Student: The target is zebrafish laminin subunit gamma-1: RDDEGWKGKQRDDSSVPVQWSPSSGEISLISEDYFPIYFVAPDKFLHNQLLSYGQNLTLNFRIQRHDARLSAEDVVLEGSGLRVAVPLIAQGNSYPGEETQTFVFRLHDTTDYPWRPTIKHADFQKLLYNLTSIMIRGTYSAQSAGYLDNVSLVTARRGPGTPARWVEK

The starting antibody Fv is: VH: QVQLQESGPGLVKPSETLSLTCTVSGFSLTDYYVHWIRQPPGKGLEWIGYIYYSGKTNYNPSLKSRVTISKDTSKNQVSLKLSSVTAADTAVYYCARLDFYWGYFDYWGQGTTVTVSS VL: DIVMTQSPDSLAVSLGERATINCKSSQSVSDEVAWYQQKPGQPPKLLINDASDRESGVPDRFSGSGYGTDFTLTISSLQAEDVAVYYCQQYYSTPLTFGQGTKLEIK

Co-folded model of the target and the binder:
Amino acid sequence: RDDEGWKGKQRDDSSVPVQWSPSSGEISLISEDYFPIYFVAPDKFLHNQLLSYGQNLTLNFRIQRHDARLSAEDVVLEGSGLRVAVPLIAQGNSYPGEETQTFVFRLHDTTDYPWRPTIKHADFQKLLYNLTSIMIRGTYSAQSAGYLDNVSLVTARRGPGTPARWVEK
Amino acid sequence: QVQLQESGPGLVKPSETLSLTCTVSGFSLTDYYVHWIRQPPGKGLEWIGYIYYSGKTNYNPSLKSRVTISKDTSKNQVSLKLSSVTAADTAVYYCARLDFYWGYFDYWGQGTTVTVSS
Amino acid sequence: DIVMTQSPDSLAVSLGERATINCKSSQSVSDEVAWYQQKPGQPPKLLINDASDRESGVPDRFSGSGYGTDFTLTISSLQAEDVAVYYCQQYYSTPLTFGQGTKLEIK
């Protein structure tokens, strides 16, 4: 029914309308040129997200065209004055296509899950303690669209047998 | 073969309008953007702007008030008009093809020299 | 506007020796930097994209590196035909901007 507070921005911070599809439940960004447009997450994904350290950011994503050009900064996290980013295919994710795929990004600073630039464990935790921005790149070519759904920020379990599960974020 | 060729008058009087045409071959203007870039004598490169597929434009803010870029896809042409020229607009003017996915220029025209002089 | 500042403005290097040209952006541009070679009377020629990806047909002696704000073009063994002016360009956001150029000469 709506974009759920998601915003669209270019790198120069100019605003771009986010579209919503009632039939699919997806939000989308549409491009005319090659400059990336990002989905910017609403407040419910931000602030103190330390419980997600070592857990996954997951999202469902597809593109209108199969010819995507990825960048070093397709998923960007900012917090506590720190900034890290990864390409969309980082951490073993498949190349995006016209069919919806689930992308998984472990929120951890080990060499197995490299965010750039490399930061210390404590700094990654500090980043998540005061998370100020999550940006997910939506457009990967001219005259194309990207479609985002089911963004979730998994949280750590608290005590035996009671997982903290968060789906609608 | 991908080619871009600029054409237009080499001499323009001050306060008049500079008008150039870029004719392309080996690719379609429905598939690639063409940008205008200029280089004053002995100086560096200055990006001028381009026209989107929709007809919207993106111009360098330093020139925006005086620039008009248009296209004719059926003729494989992109045009540049720069109004109210001065000696500072004397330069080699290039058209260049934007890479299919990104903002760097993989093919350039040979350039055309425009001199603003009375 | 993102300002691209090259150093040095000019450089003289002996044949067969290494030439290094630096480019610094006024803000982070990720790896979205291209390098161009321009010989007198010719248009620029694209050498490197995405800071380090050599274009097809560009000799192996040309290499690029960098991320964020600091970028380098290196010619590992200078040849006579490499005498030119070299420009970096960011394509992180509009307006697209170029460095002021570095003139490379044979010492």

What is the site like?

Tutor: It is mostly loops, mixing acidic D12, E32, D33 and E73, basic R11 and R69, aromatic Y34 and F35, and polar Q10 and Q143. Target residues have no prefix, while H: and L: mark the binder's heavy and light chains, each numbered sequentially. All structures and binding effects here are computed, not measured. Each mutant is compared with the parent, the best design so far.

Student: Which direction does affinity move with H:K56→S + L:L96→R?

Tutor: Nowhere; predicted binding stays equally poor. Neither this mutant nor the starting design can be placed reliably on the target, so there are no contacts to interpret.

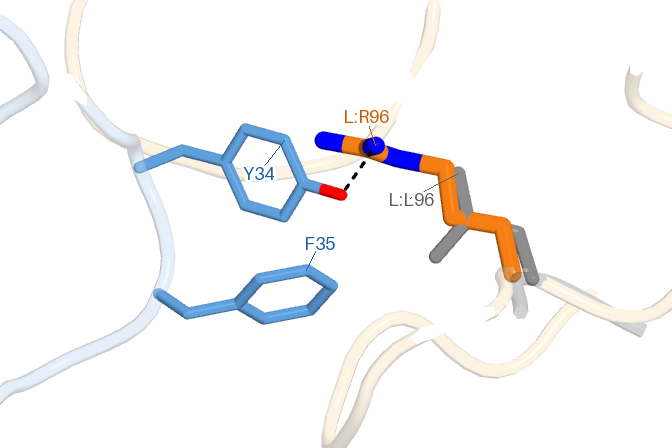
L:L96→R beside target Y34 and F35, with the old side chain gray, the new one orange and target residues blue. These views use one predicted model apiece and draw its polar contacts as dashes; some don't hold up in repeat predictions, and the text doesn't count them.

Student: Would dropping L:T94→R mean missing a better binder?

Tutor: Yes, it is predicted to bind far better and becomes the parent. A credible complex appears, in which L:R94 forms a salt bridge with D33, hydrogen-bonds to Q10 and rests against F35. Arginine probably suits this spot because its charged tip serves the polar partners while its long side chain lies along the ring.

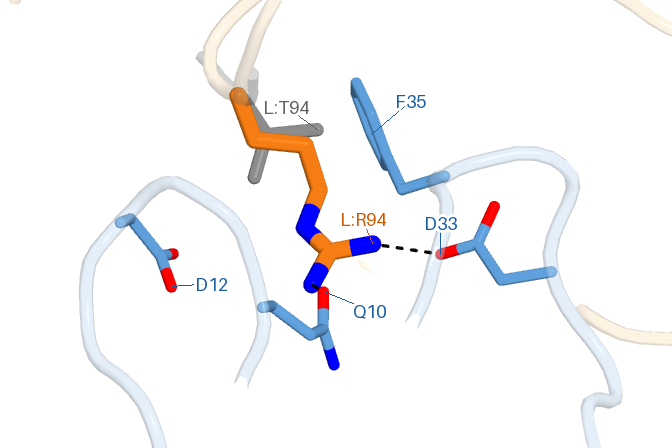
L:T94→R with target Q10, D12, D33 and F35.

Student: Describe the effect of H:Y33→W + H:Y53→H.

Tutor: Decline, as modelled. H:Y33 hydrogen-bonds to the E32 backbone, whereas tryptophan leans on D33 and A142. H:H53 keeps the contact with Q143 and adds a hydrogen bond. Nearby, H:Y52 and H:S54 lose their bonds to D33 and E32, which may explain the cost, though neither swap can be blamed alone.

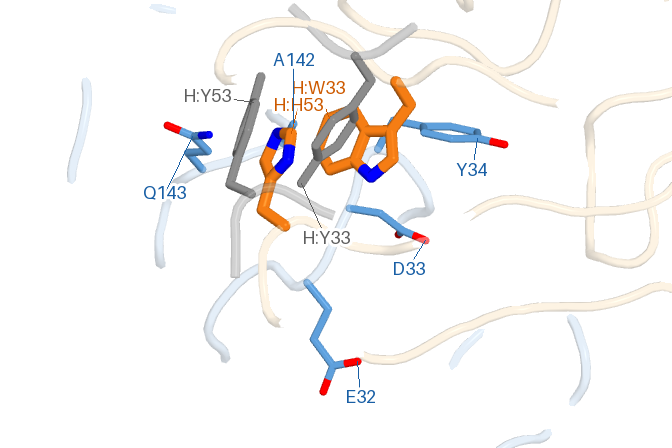
H:Y33→W + H:Y53→H with target E32, D33, A142 and Q143.

Student: Which way does affinity go with H:Y53→H + H:K56→S?

Tutor: It is expected to stay about level. Histidine again bonds to Q143, and serine grazes E32 where lysine had no lasting contact. New heavy-chain backbone bonds to Q143 may be offset by lost light-chain contacts with E73 and F35.

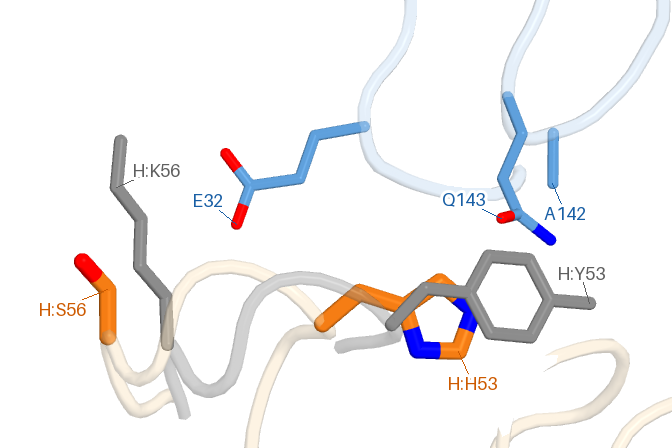
H:Y53→H + H:K56→S with target E32, A142 and Q143.

Student: Would I miss a better binder by dropping H:Y33→R?

Tutor: No, predicted binding is about the same. Arginine gives up the E32 backbone bond and settles against Q143. Despite the nearby acids it forms no salt bridge, a reminder that opposite charges also need suitable geometry.

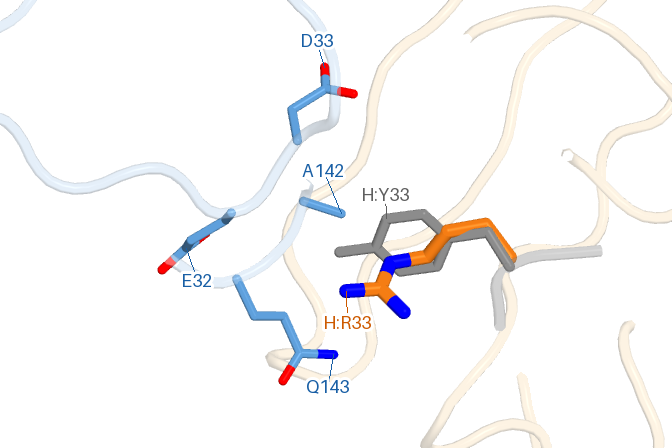
H:Y33→R with target E32, D33, A142 and Q143.

Student: What is the effect of H:Y33→W + H:K56→S?

Tutor: Negligible, in the prediction. Tryptophan trades the E32 backbone bond for contact with D33, Y34 and A142, and serine only brushes E32. H:Y53 picks up a bond to that backbone, perhaps compensating.

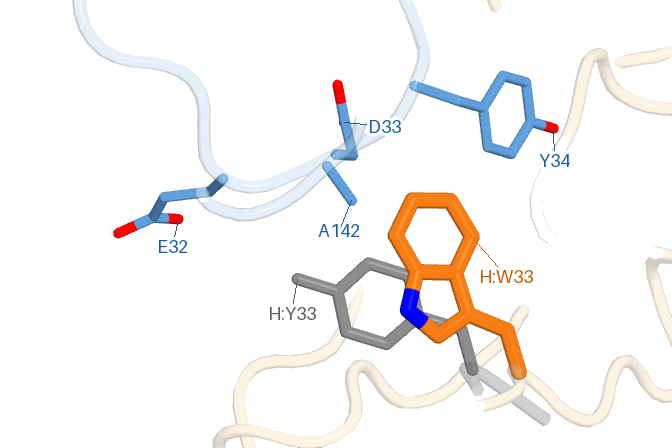
H:Y33→W with target E32, D33, Y34 and A142.

Student: Where does affinity move with H:D99→Y + L:L96→H?

Tutor: Upward in the model, and both swaps join the parent. Leucine touches only F35, while L:H96 sits against both Y34 and F35 and hydrogen-bonds to Y34. H:Y33 and H:Y50 also close around Y34. H:D99 only skims R69, and its replacement has no stable partner. Histidine's polar ring looks the likelier contributor, but the pair does not isolate it.

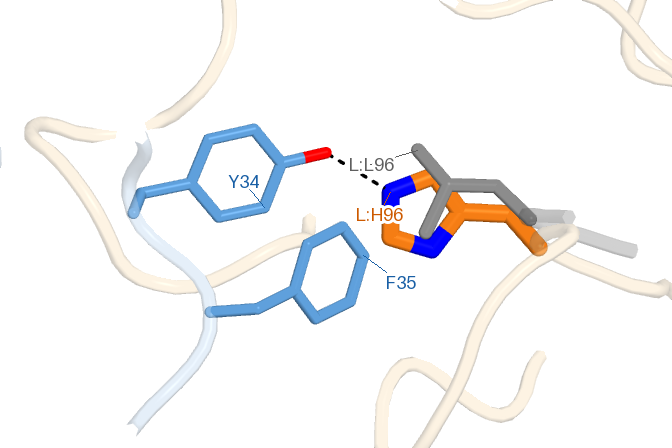
L:L96→H with target Y34 and F35.

Student: Would dropping H:G103→M + L:S30→H + L:Y92→Q + L:R94→H cost me a better binder?

Tutor: No, predicted binding is far worse, with no reliable placement left. In the parent, L:R94 pairs with D12 and D33, L:Y92 bonds to R11, E73 and R83, L:S30 touches E73, and H:G103 grazes Y34. Histidine is shorter than arginine and mostly neutral, so lost salt bridges are a plausible cause, although any of the swaps could contribute.

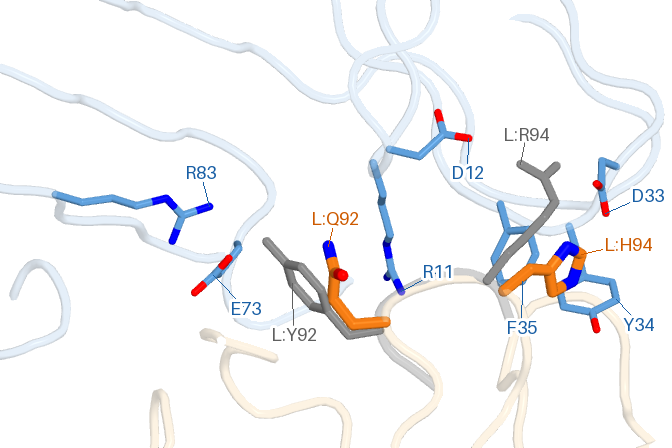
L:R94→H + L:Y92→Q with target R11, D12, D33, F35, E73 and R83.

Student: Give me a verdict on H:D31→E + H:Y53→H + H:K56→S + H:F100→E + L:S93→K.

Tutor: Improvement, as predicted, and all are carried forward. L:K93 lies against R11, where serine only brushed D12 and F35. H:H53 stays on Q143, H:S56 gives up the salt bridge lysine makes with E32 in this parent, and neither new glutamate holds a contact. Elsewhere, H:Y104 gains a bond to R69 and H:W102 reaches S71. The benefit may be indirect, and no single swap earns the credit.

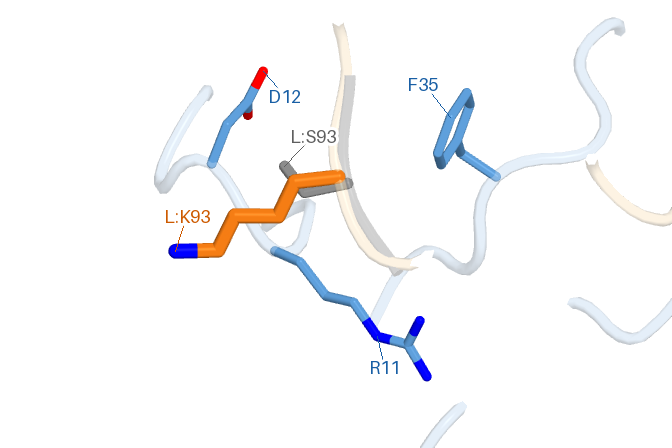
L:S93→K with target R11, D12 and F35.

Student: Which direction does H:Y33→W + L:D53→T take affinity?

Tutor: Computed affinity hardly moves. Tryptophan again exchanges the E32 backbone bond for broader packing, and L:53 has no lasting contact either way. Even a new salt bridge between H:E100 and R69 brings no net gain.

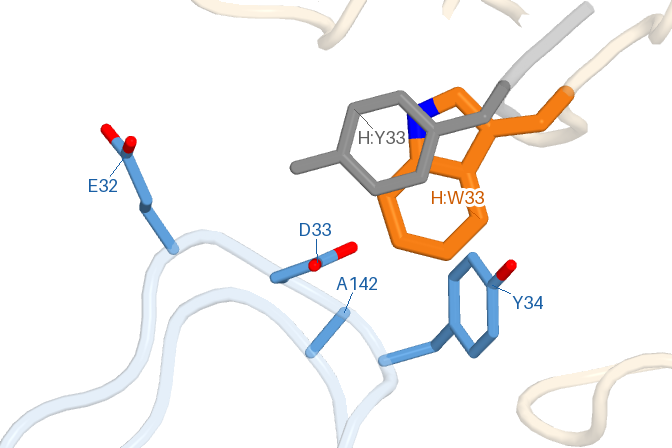
H:Y33→W with target E32, D33, Y34 and A142.

Student: If I leave out H:W102→D, do I miss a better binder?

Tutor: No, it is modelled to bind about as well as the parent. Tryptophan spreads over R69, S71 and R137, while aspartate concentrates on R69 with a salt bridge. Charge pairing seems to substitute for the broad ring.

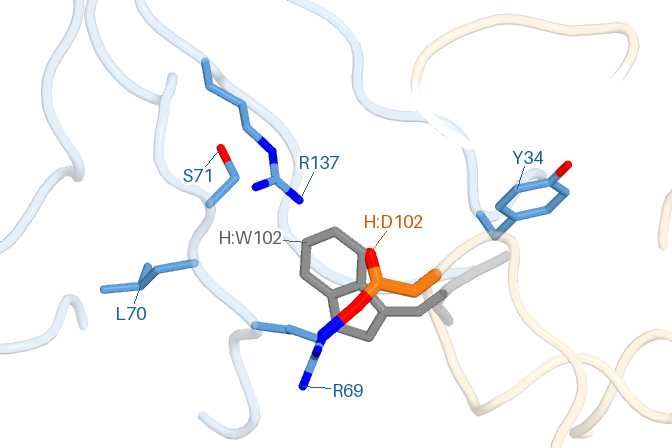
H:W102→D with target R69, S71 and R137.

Student: How would you sum up L:K93→Q?

Tutor: A slight predicted improvement, making it the parent. Lysine rests on R11, whereas glutamine lies against D12 and hydrogen-bonds to its backbone. That bond may help, as may removing a positive charge beside R11.

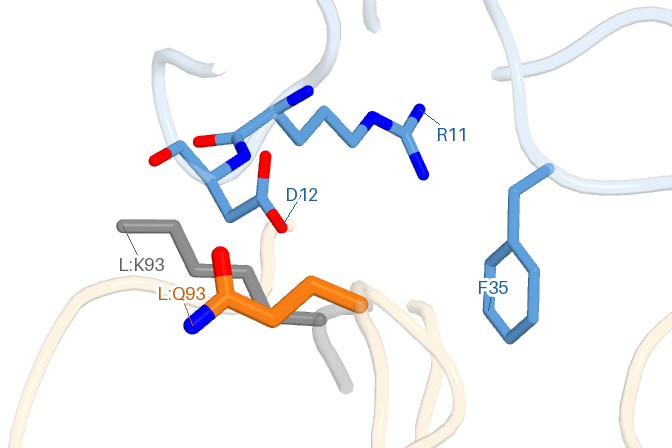
L:K93→Q with target R11, D12 and F35.

Student: Which way does affinity move with H:Y52→R + L:Y92→H?

Tutor: Probably downward, by the prediction. H:R52 replaces a hydrogen bond to D33 with salt bridges to E32 and D33, while L:H92 keeps R11 but loses the E73 bond. L:R94 also loses its links to D33 and Q10, and H:Y33 its bond to E32. The new arginine may compete with L:R94, though the swaps' effects cannot be separated.

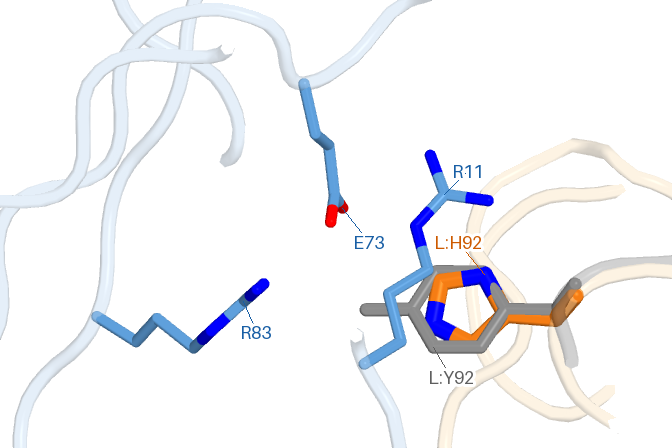
L:Y92→H with target R11, E73 and R83.

Student: Would skipping H:Y52→E mean overlooking a better binder?

Tutor: No, expected binding is about the same. Glutamate still lies against E32 and D33, but loses the D33 hydrogen bond and puts like charges together. The contacts do not explain why this is tolerated.

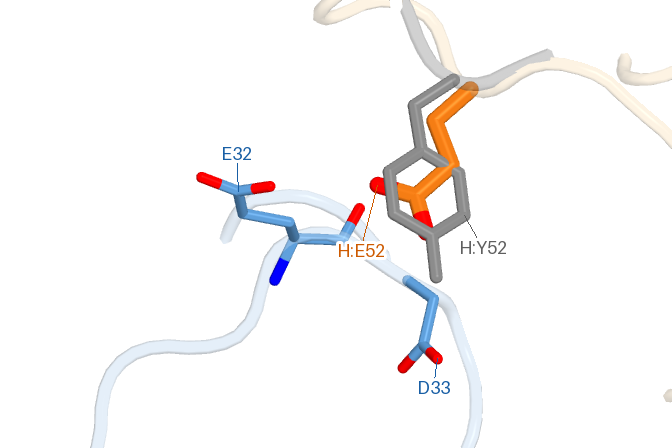
H:Y52→E with target E32 and D33.

Student: What is the consequence of H:E100→P + L:D53→T + L:Q93→K?

Tutor: None, or nearly so, in predicted binding. Proline grazes R69 where glutamate had no stable partner, L:53 remains unengaged, and lysine trades the D12 backbone bond for contact with R11. This fits glutamine's advantage being small.

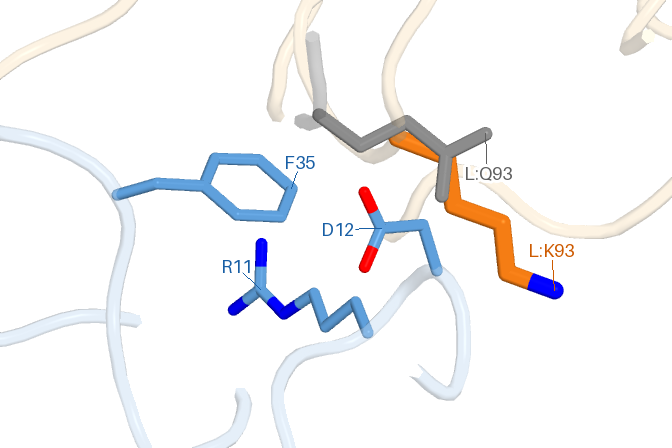
L:Q93→K with target R11, D12 and F35.

Student: Which design is best overall?

Tutor: It is the parent established by L:K93→Q: VH: QVQLQESGPGLVKPSETLSLTCTVSGFSLTEYYVHWIRQPPGKGLEWIGYIYHSGSTNYNPSLKSRVTISKDTSKNQVSLKLSSVTAADTAVYYCARLYEYWGYFDYWGQGTTVTVSS VL: DIVMTQSPDSLAVSLGERATINCKSSQSVSDEVAWYQQKPGQPPKLLINDASDRESGVPDRFSGSGYGTDFTLTISSLQAEDVAVYYCQQYYQRPHTFGQGTKLEIK

Relative to the start, it carries H:D31→E + H:Y53→H + H:K56→S + H:D99→Y + H:F100→E + L:S93→Q + L:T94→R + L:L96→H. It is predicted to bind far better, with moderate confidence in the interface.

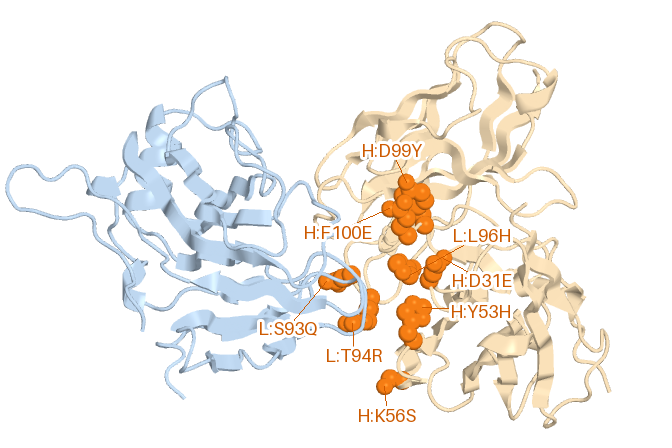
The final complex, with the target pale blue, the binder pale orange and side chains differing from the start as orange spheres.

Student: What does this target want from a binder?

Tutor: The predictions favor an interface anchored by the light chain's third hypervariable loop. Arginine at L:94, reaching D33, Q10 and F35, has the clearest support, and neutral glutamine at L:93 has a slight edge over lysine. Combined swaps suggest a hydrogen-bonding ring at L:96 for Y34 and F35, and keeping tyrosine at L:92 for R11 and E73.

Around that loop, H:Y33, H:H35, H:Y50 and H:L98 surround Y34, while L:E32 and L:D50 pair with R11 and R69, respectively. H:102 accepts either a broad aromatic or an acid beside R69, and neither tryptophan nor arginine at H:33 shows an advantage. The predictions argue against replacing L:R94 and L:Y92 together and, more tentatively, against adding salt bridges at the expense of L:R94's contacts.